Client: The target is a bacterial phosphohistidine phosphatase: MKKLFIVRHTTKQREVPNEYDYDTELTKEGIEKATQMAQKLALENHQIDLIVASPAVRTRHTAEIFAKELEYNKTIMLNEVLYMAFVNELIETITYTYDSVDSMLIVGHNPSLTALAVTLLGFKEKFEEGAIMQIDFNCDSWIDIDKNNAKLISYTIPK

The starting design is a 65-residue minibinder: VSRDRFDRTDNEGLEGLSPIEKIIARIRRFMRFALSRDFTDEEEAEMVEVHFEMQEEYMAWKRSQ

Folding the sequences together gives this model.
């Protein structure tokens, strides 16, 4: 059994020129929402073995908030594929995760996260900002994940 | 016609690039556009469709090699 937690970063600063998007920060509201969502997940008592984030400032900050609330004391792994990747590249990245990792949390961006959910689950909605999705895979290795062994466990939207 | 829609087929400014370089450049333009601002739910759904279409264009080019 492999568990994937997908997080879309929360509210970012608006009206930032595209050449500065990588450094766009979360708003105060975004920080508060990420904290609330991370606290909700922490109440479920999951052991998160690996956190992987897009290296953009907003996704790193979201991941840091989740790491704190989940009491995750390991390095947050930064992977540029999560910043501007097609869904095939996202899936490939996930499949290369060491099998010693049973539960992984990723922090990324739309439209790629919505496309990932569509591909793995046939998900019918957009992936909302700040939402947490848990997918369990009925397999023993990340290399074997696909839509046929994927099951949506929960999808939680911030309020 | 919405001015916020992305034209995945627009090669303006890419005339000197090879076919694969044009595909990659258009993908990068799309990703920057998708990150540029807040979009409505309908606009985001369209961008997911464009995401899949551009991925298929890239994969079709790879299969033709």
């Amino acid at each position: 059994m492999k568990k994937l937690f997908i997080v879309r970063h929360t509210t970012k600063q608006r009206e930032v020129p595209n050449e500065y998007d990588y450094d766009t920060e979360l708003t105060k509201e975004g920080i508060e929402k990420a904290t609330q969502m991370a606290q909700k997940l922490a109440l479920e008592n999951h052991q998160i073995d690996l956190i992987v984030a897009s290296p953009a400032v907003r996704t790193r900050h979201t991941a840091e908030i989740f790491a704190k609330e989940l009491e995750y004391n390991k390095t947050i792994m930064l992977n540029e594929v999560l910043y501007m990747a097609f869904v095939n590249e996202l899936i490939e990245t996930i499949t290369y995760t060491y099998d010693s990792v049973d539960s992984m949390l990723i922090v990324g961006h739309n439209p790629s996260l919505t496309a990932l959910a569509v591909t793995l689950l046939g998900f019918k909605e957009k992936f909302e900002e700040g939402a947490i999705m848990q997918i369990d895979f009925n397999c023993d290795s990340w290399i074997d994940i696909d839509k046929n062994n994927a099951k949506l466990i929960s999808y939680t939207i911030p309020k | 016609v919405s001015r916020d829609r992305f034209d995945r087929t627009d090669n303006e400014g890419l005339e000197g690039l090879s076919p694969i370089e044009k595909i990659i450049a258009r993908i990068r333009r799309f990703m920057r556009f998708a990150l540029s601002r807040d979009f409505t739910d309908e606009e985001e759904a369209e961008m997911v469709e464009v995401h899949f279409e551009m991925q298929e264009e890239y994969m079709a080019w790879k299969r033709s090699q």

How does it sit on the target?

Consultant: All structures and binding effects here are computed, not measured. From the binder's first helix, I27, F30, M31, A34 and L35 cover target residues Y83 to F86, H109 and P111. From the second, V48, H51, F52 and Q55 lie along target F86 to N88 and S112 to V118. Binder D38, D41 and E44 add salt bridges to the target's R14, K126 and R8.

Client: Is the interaction likely to be reinforced by the binder mutation V48->A?

Consultant: No, likely undermined. V48 rests against target T114 and A115, and with alanine the binder cannot be placed reliably. Losing two methyl groups probably leaves this spot underfilled.

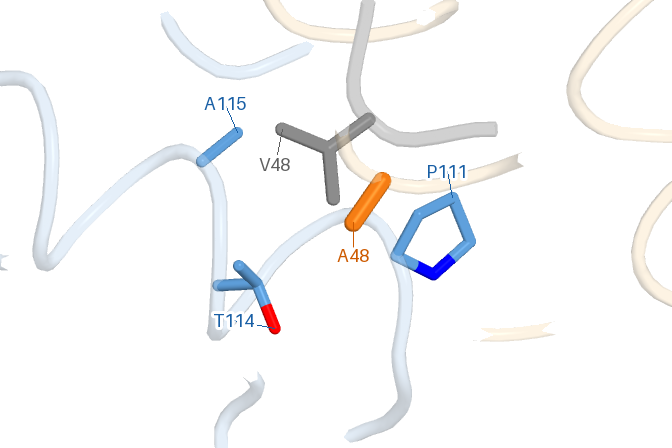
V48->A near target P111, T114 and A115, with the old side chain gray, the new one orange and target residues blue. The close-ups each come from a single predicted structure, whose polar contacts are dashed; the text counts only contacts that most of the models share.

Client: Does the binder bind better with Q55->G?

Consultant: No, it is predicted to bind about the same. Glycine gives up the hydrogen bonds to target V87 and N88 and only grazes F86 and N88. Meanwhile, binder R28 gains a salt bridge to target E89 and a hydrogen bond to the M84 backbone, which may compensate.

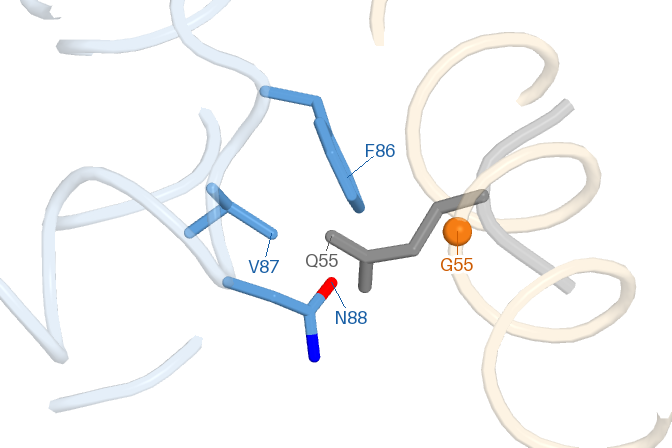
Q55->G beside target F86, V87 and N88.

Client: Does L35->Q leave affinity intact?

Consultant: Yes, predicted affinity is intact. Glutamine loses leucine's packing against target Y83 but stays on H109, and it hydrogen-bonds to target R58 and the N110 backbone. This partly polar site seems to accept an even trade of hydrophobic contact for hydrogen bonds.

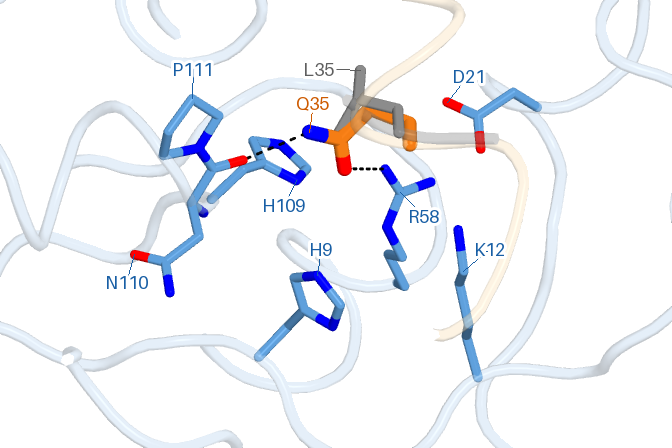
L35->Q among target residues including K12, R58, H109 and N110.

Client: Is V48->I likely to strengthen the interaction?

Consultant: Yes, it likely does, and this variant becomes the current lead. Isoleucine keeps target T114 and touches P111 in place of A115. Its extra carbon may help it reach the proline ring, though contacts shift elsewhere too: binder F30 meets target F86, and binder R28 pairs with target E89.

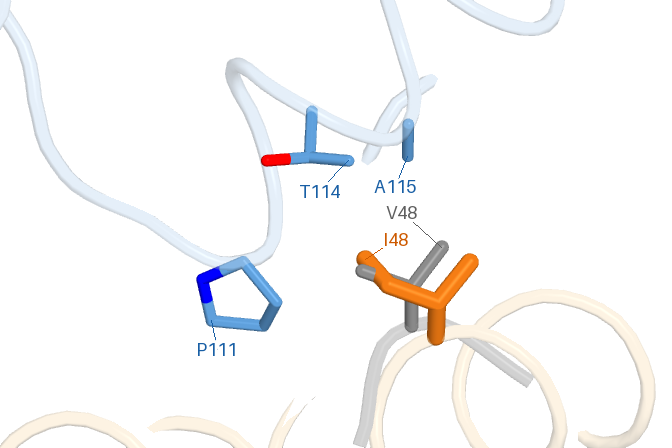
V48->I near target P111, T114 and A115.

Client: Does that lead bind better with F52->Y?

Consultant: No, the prediction is worse. F52 lies against target A115 and V118, and the tyrosine variant has no dependable bound arrangement. The added hydroxyl plausibly crowds this nonpolar patch or is buried without a partner.

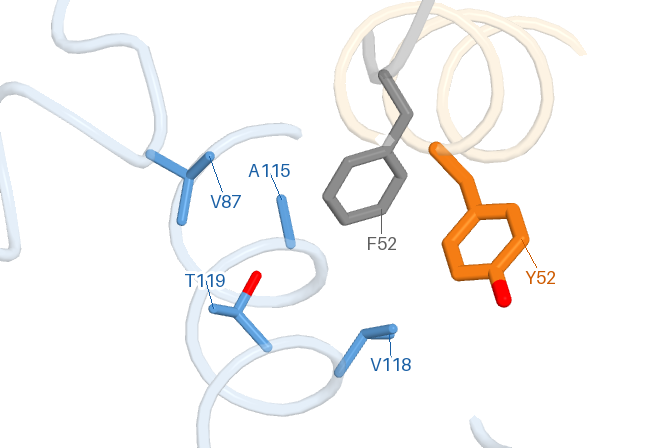
F52->Y beside target V87, A115, V118 and T119.

Client: Is affinity preserved with R32->L?

Consultant: No, computed affinity drops. In the first helix, R32 touches target N18 and M84, while leucine keeps only M84. Binder R28 also loses its polar links to target M84 and E89. A long polar side chain may suit the approach to N18 better.

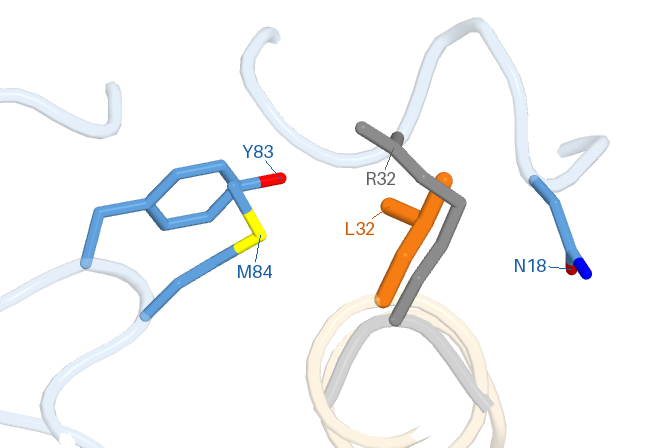
R32->L near target N18, Y83 and M84.

Client: Is the interaction likely to be reinforced by M31->G?

Consultant: No, likely undermined. M31 spans target M84, F86 and P111, and without it the binder's placement is uncertain. Glycine removes that hydrophobic bridge and may also loosen the first helix.

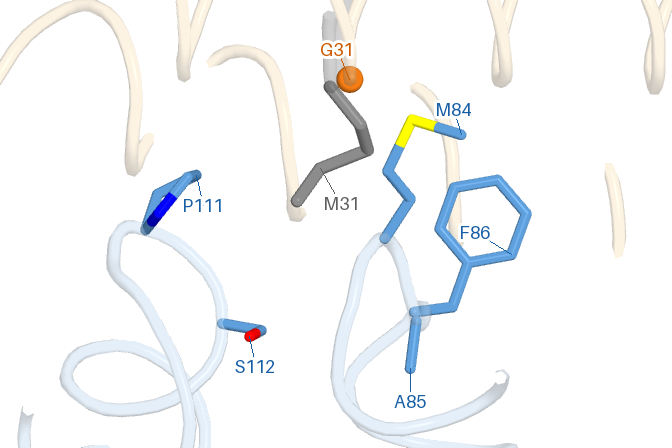
M31->G among target M84, A85, F86, P111 and S112.

Client: Does Q55->Y give better binding?

Consultant: No, modelled binding is worse. Tyrosine touches target F86, V87 and N88, just as glutamine does in the current lead, so those contacts do not explain the drop. Since glycine is tolerated in the starting design, excess bulk is a possible cause.

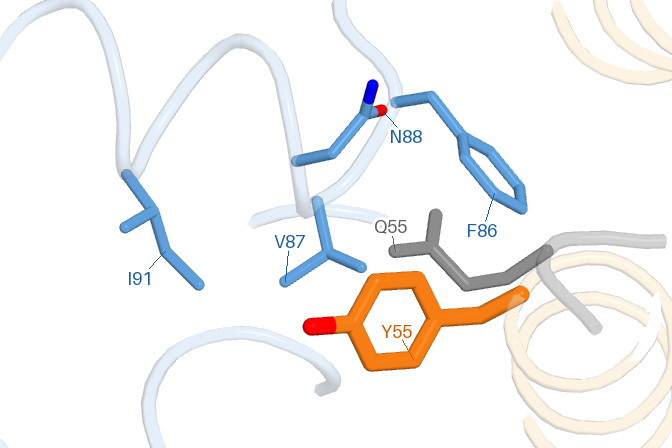
Q55->Y beside target F86, V87, N88 and I91.

Client: Does I27->F leave affinity unchanged?

Consultant: No, predicted affinity actually increases, so F27 joins I48 in the current lead. Isoleucine touches only target F86, whereas phenylalanine covers A85 too. The broad ring probably buries more of this hydrophobic loop.

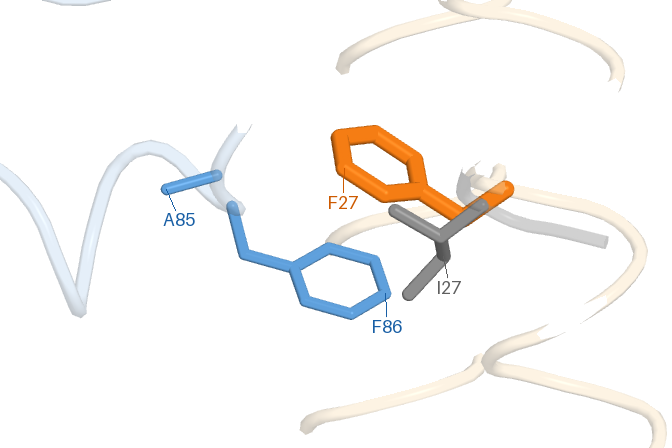
I27->F next to target A85 and F86.

Client: Is M54->L likely to reinforce the interaction?

Consultant: No, it is likely left as is. Both side chains merely brush target F86 from the second helix, so there seems little to gain or lose. M54 stays.

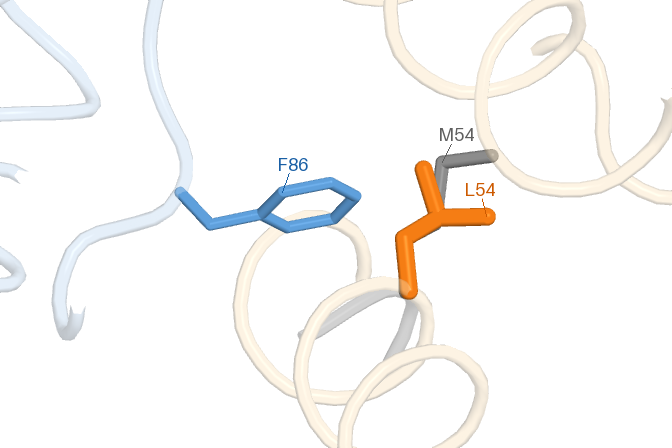
M54->L near target F86.

Client: Does the binder hold the target better with F27->N?

Consultant: No, it is expected to bind worse. Asparagine keeps target F86 and hydrogen-bonds to the M84 backbone, but loses A85. That bond apparently cannot replace the ring's nonpolar surface, in keeping with phenylalanine also outranking isoleucine.

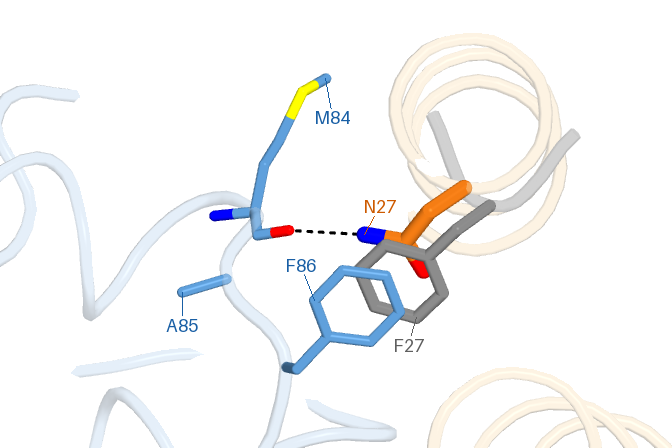
F27->N beside target M84, A85 and F86.

Client: Does S36->D leave affinity intact?

Consultant: Yes, computed affinity holds. At the end of the first helix, S36 hydrogen-bonds to target N18 and touches D21. Aspartate instead forms salt bridges with target R8 and R58 and hydrogen bonds with H9, H109 and N110. That basic pocket suits a carboxylate, but binder E44 loses its bridges to target R8 and K126, perhaps cancelling the benefit. The lead keeps serine.

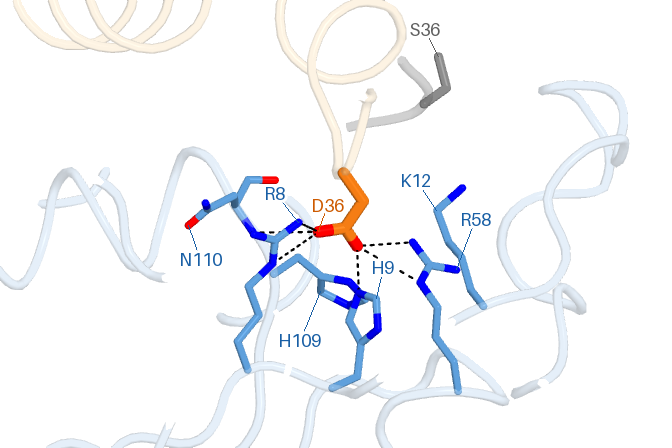
S36->D among target R8, H9, K12, R58, H109 and N110, with the old binder laid onto the new pose.

Client: Is the interaction likely to gain from M59->V?

Consultant: No, it likely stays level. M59, late in the second helix, leans on target N88, which the shorter valine hardly reaches. That contact appears to contribute little.

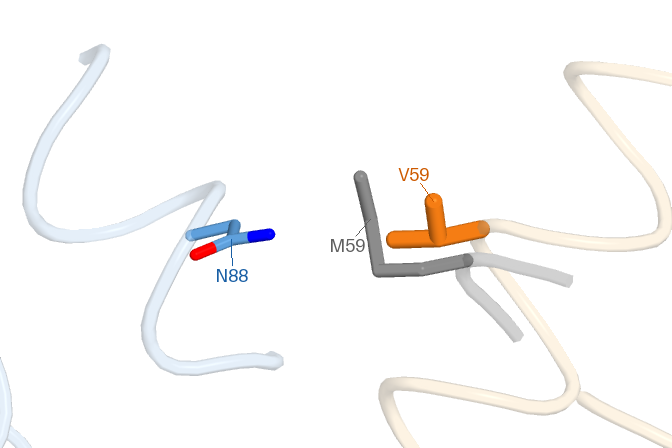
M59->V near target N88.

Client: Does the binder bind better with I48->V?

Consultant: Yes, it is predicted to, and valine returns in the current lead. It touches target A115 as well as P111 and T114, and binder H51 regains a hydrogen bond to the target V87 backbone. This reverses the earlier order, but F27 is now present, so the better fit at 48 may depend on how the first helix sits.

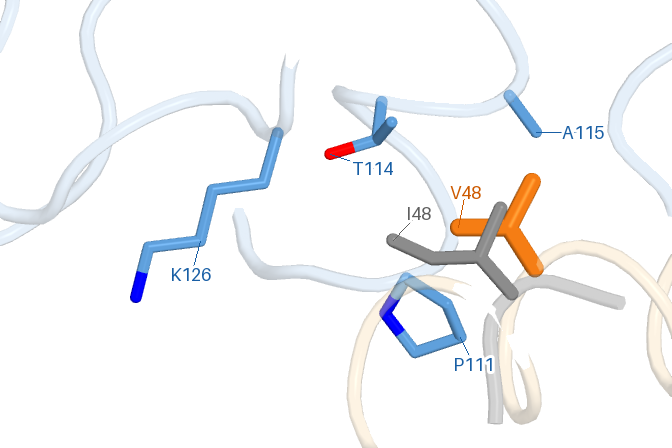
I48->V near target P111, T114, A115 and K126.

Client: Is affinity retained with R28->E?

Consultant: Yes, modelled affinity is retained despite the charge reversal. Either side chain rests on target M84 from the first helix. R28 has no salt bridge to target E89 in this lead, which may be why its charge matters little. Arginine stays.

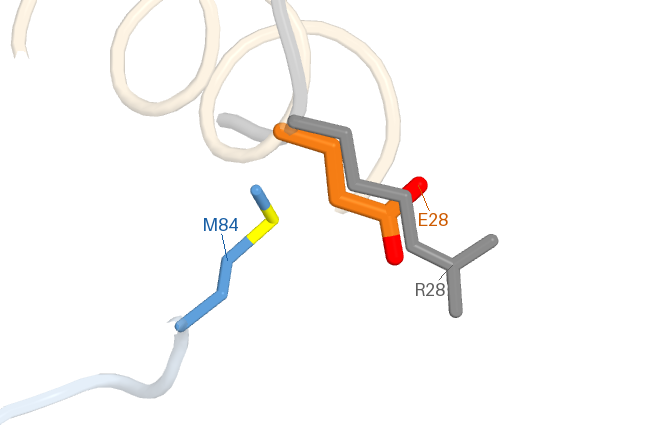
R28->E beside target M84.

Client: Is the interaction likely to be reinforced by Q55->N?

Consultant: Yes, likely reinforced, and N55 enters the current lead. Asparagine keeps the hydrogen bonds to the target V87 and N88 backbone, adds one to the N88 side chain and nestles against V87. The shorter amide seems to fit this loop closely, offering bonds that glycine cannot make without tyrosine's bulk.

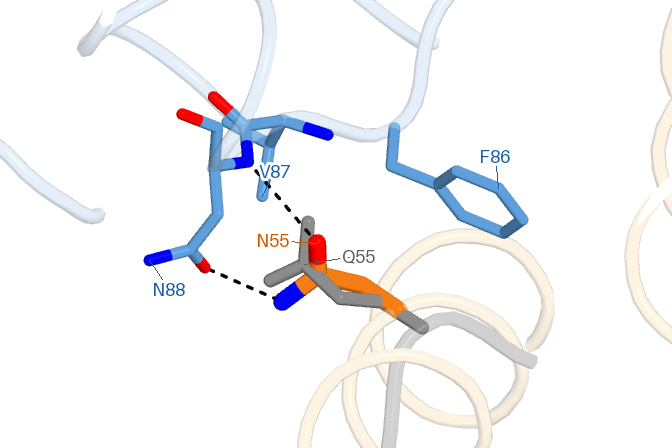
Q55->N beside target F86, V87 and N88.

Client: Does A34->M improve binding?

Consultant: No, predicted binding is worse. Both residues touch target P111, and methionine finds no new partner. Crowding is possible, and binder D41 also comes near the like-charged target E128, but the contacts do not settle the cause.

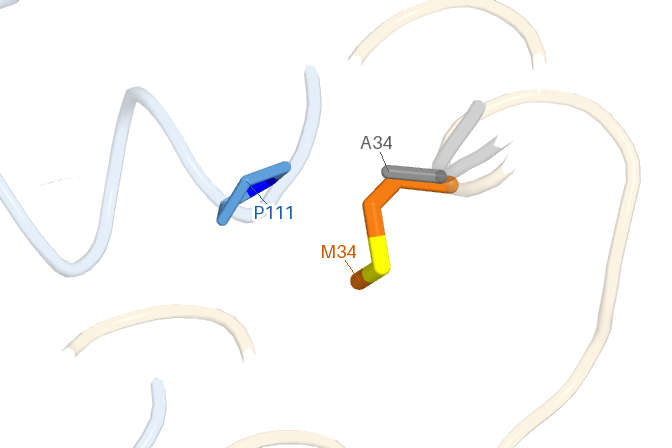
A34->M next to target P111.

Client: Does Y58->F leave affinity intact?

Consultant: Yes, it is expected to. This second-helix ring still lies against target F86 and E89, losing only the hydroxyl's hydrogen bond to E89, while binder I23 slips off target F86. Neither contact seems essential, and the lead keeps tyrosine.

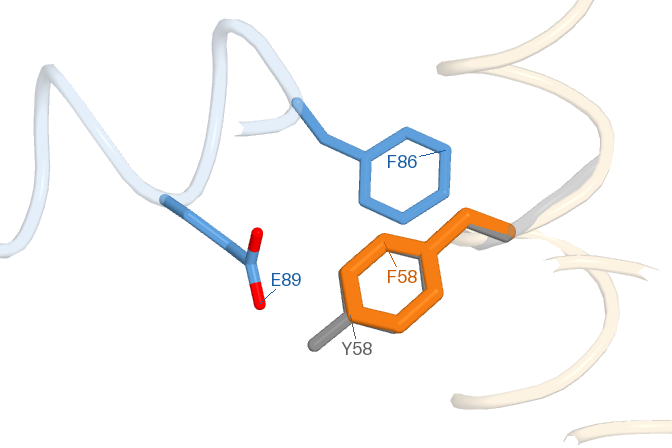
Y58->F beside target F86 and E89.

Client: Is R37->E likely to strengthen the interaction?

Consultant: No, it likely makes little difference. Glutamate might be attracted to target K12, but either residue in this binder loop only skims the lysine, and no salt bridge forms.

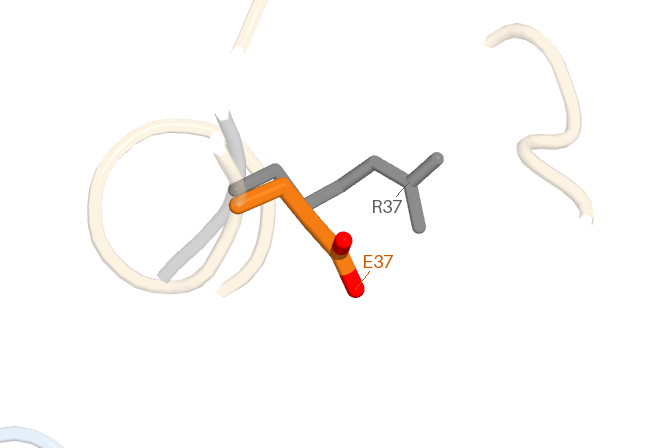
R37->E, with no target residue close enough to be drawn.

Client: Which design comes out best overall?

Consultant: The variant with I27->F/Q55->N, which is predicted to bind far better than the start: VSRDRFDRTDNEGLEGLSPIEKIIARFRRFMRFALSRDFTDEEEAEMVEVHFEMNEEYMAWKRSQ

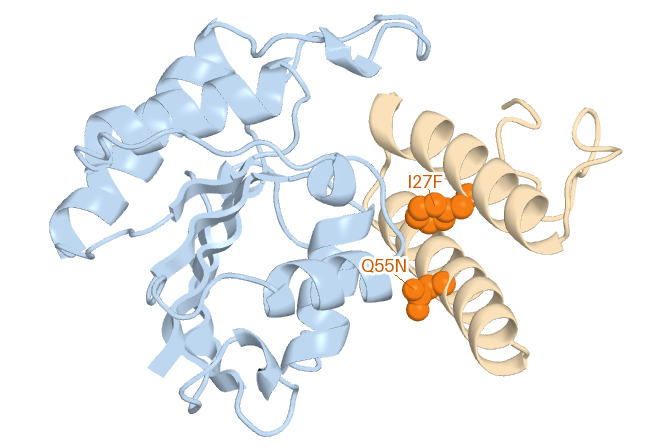
The final complex, with the target pale blue, the binder pale orange and the side chains from I27->F/Q55->N as orange spheres.

Client: So what does this target want from a binder?

Consultant: The predictions favor hydrophobic cover over the target's M84 to F86 loop and its patch from P111 to V118. On the binder, that means an aromatic ring at 27, methionine at 31, valine or isoleucine at 48 (valine alongside F27) and phenylalanine at 52. They also favor a short amide at 55 to bond with target V87 and N88, a small residue at 34, and arginine over leucine at 32. Binder H51 and the acidic D38, D41 and E44 make contacts too, but no variant tests them.

Binder positions 28, 35, 36, 37, 54, 58 and 59 tolerate the mutations tried, and added polar contacts there bring no assured gain. The predictions argue against stripping the side chain at 31 or 48, adding polarity at 27 or 52, and adding bulk at 34 or 55.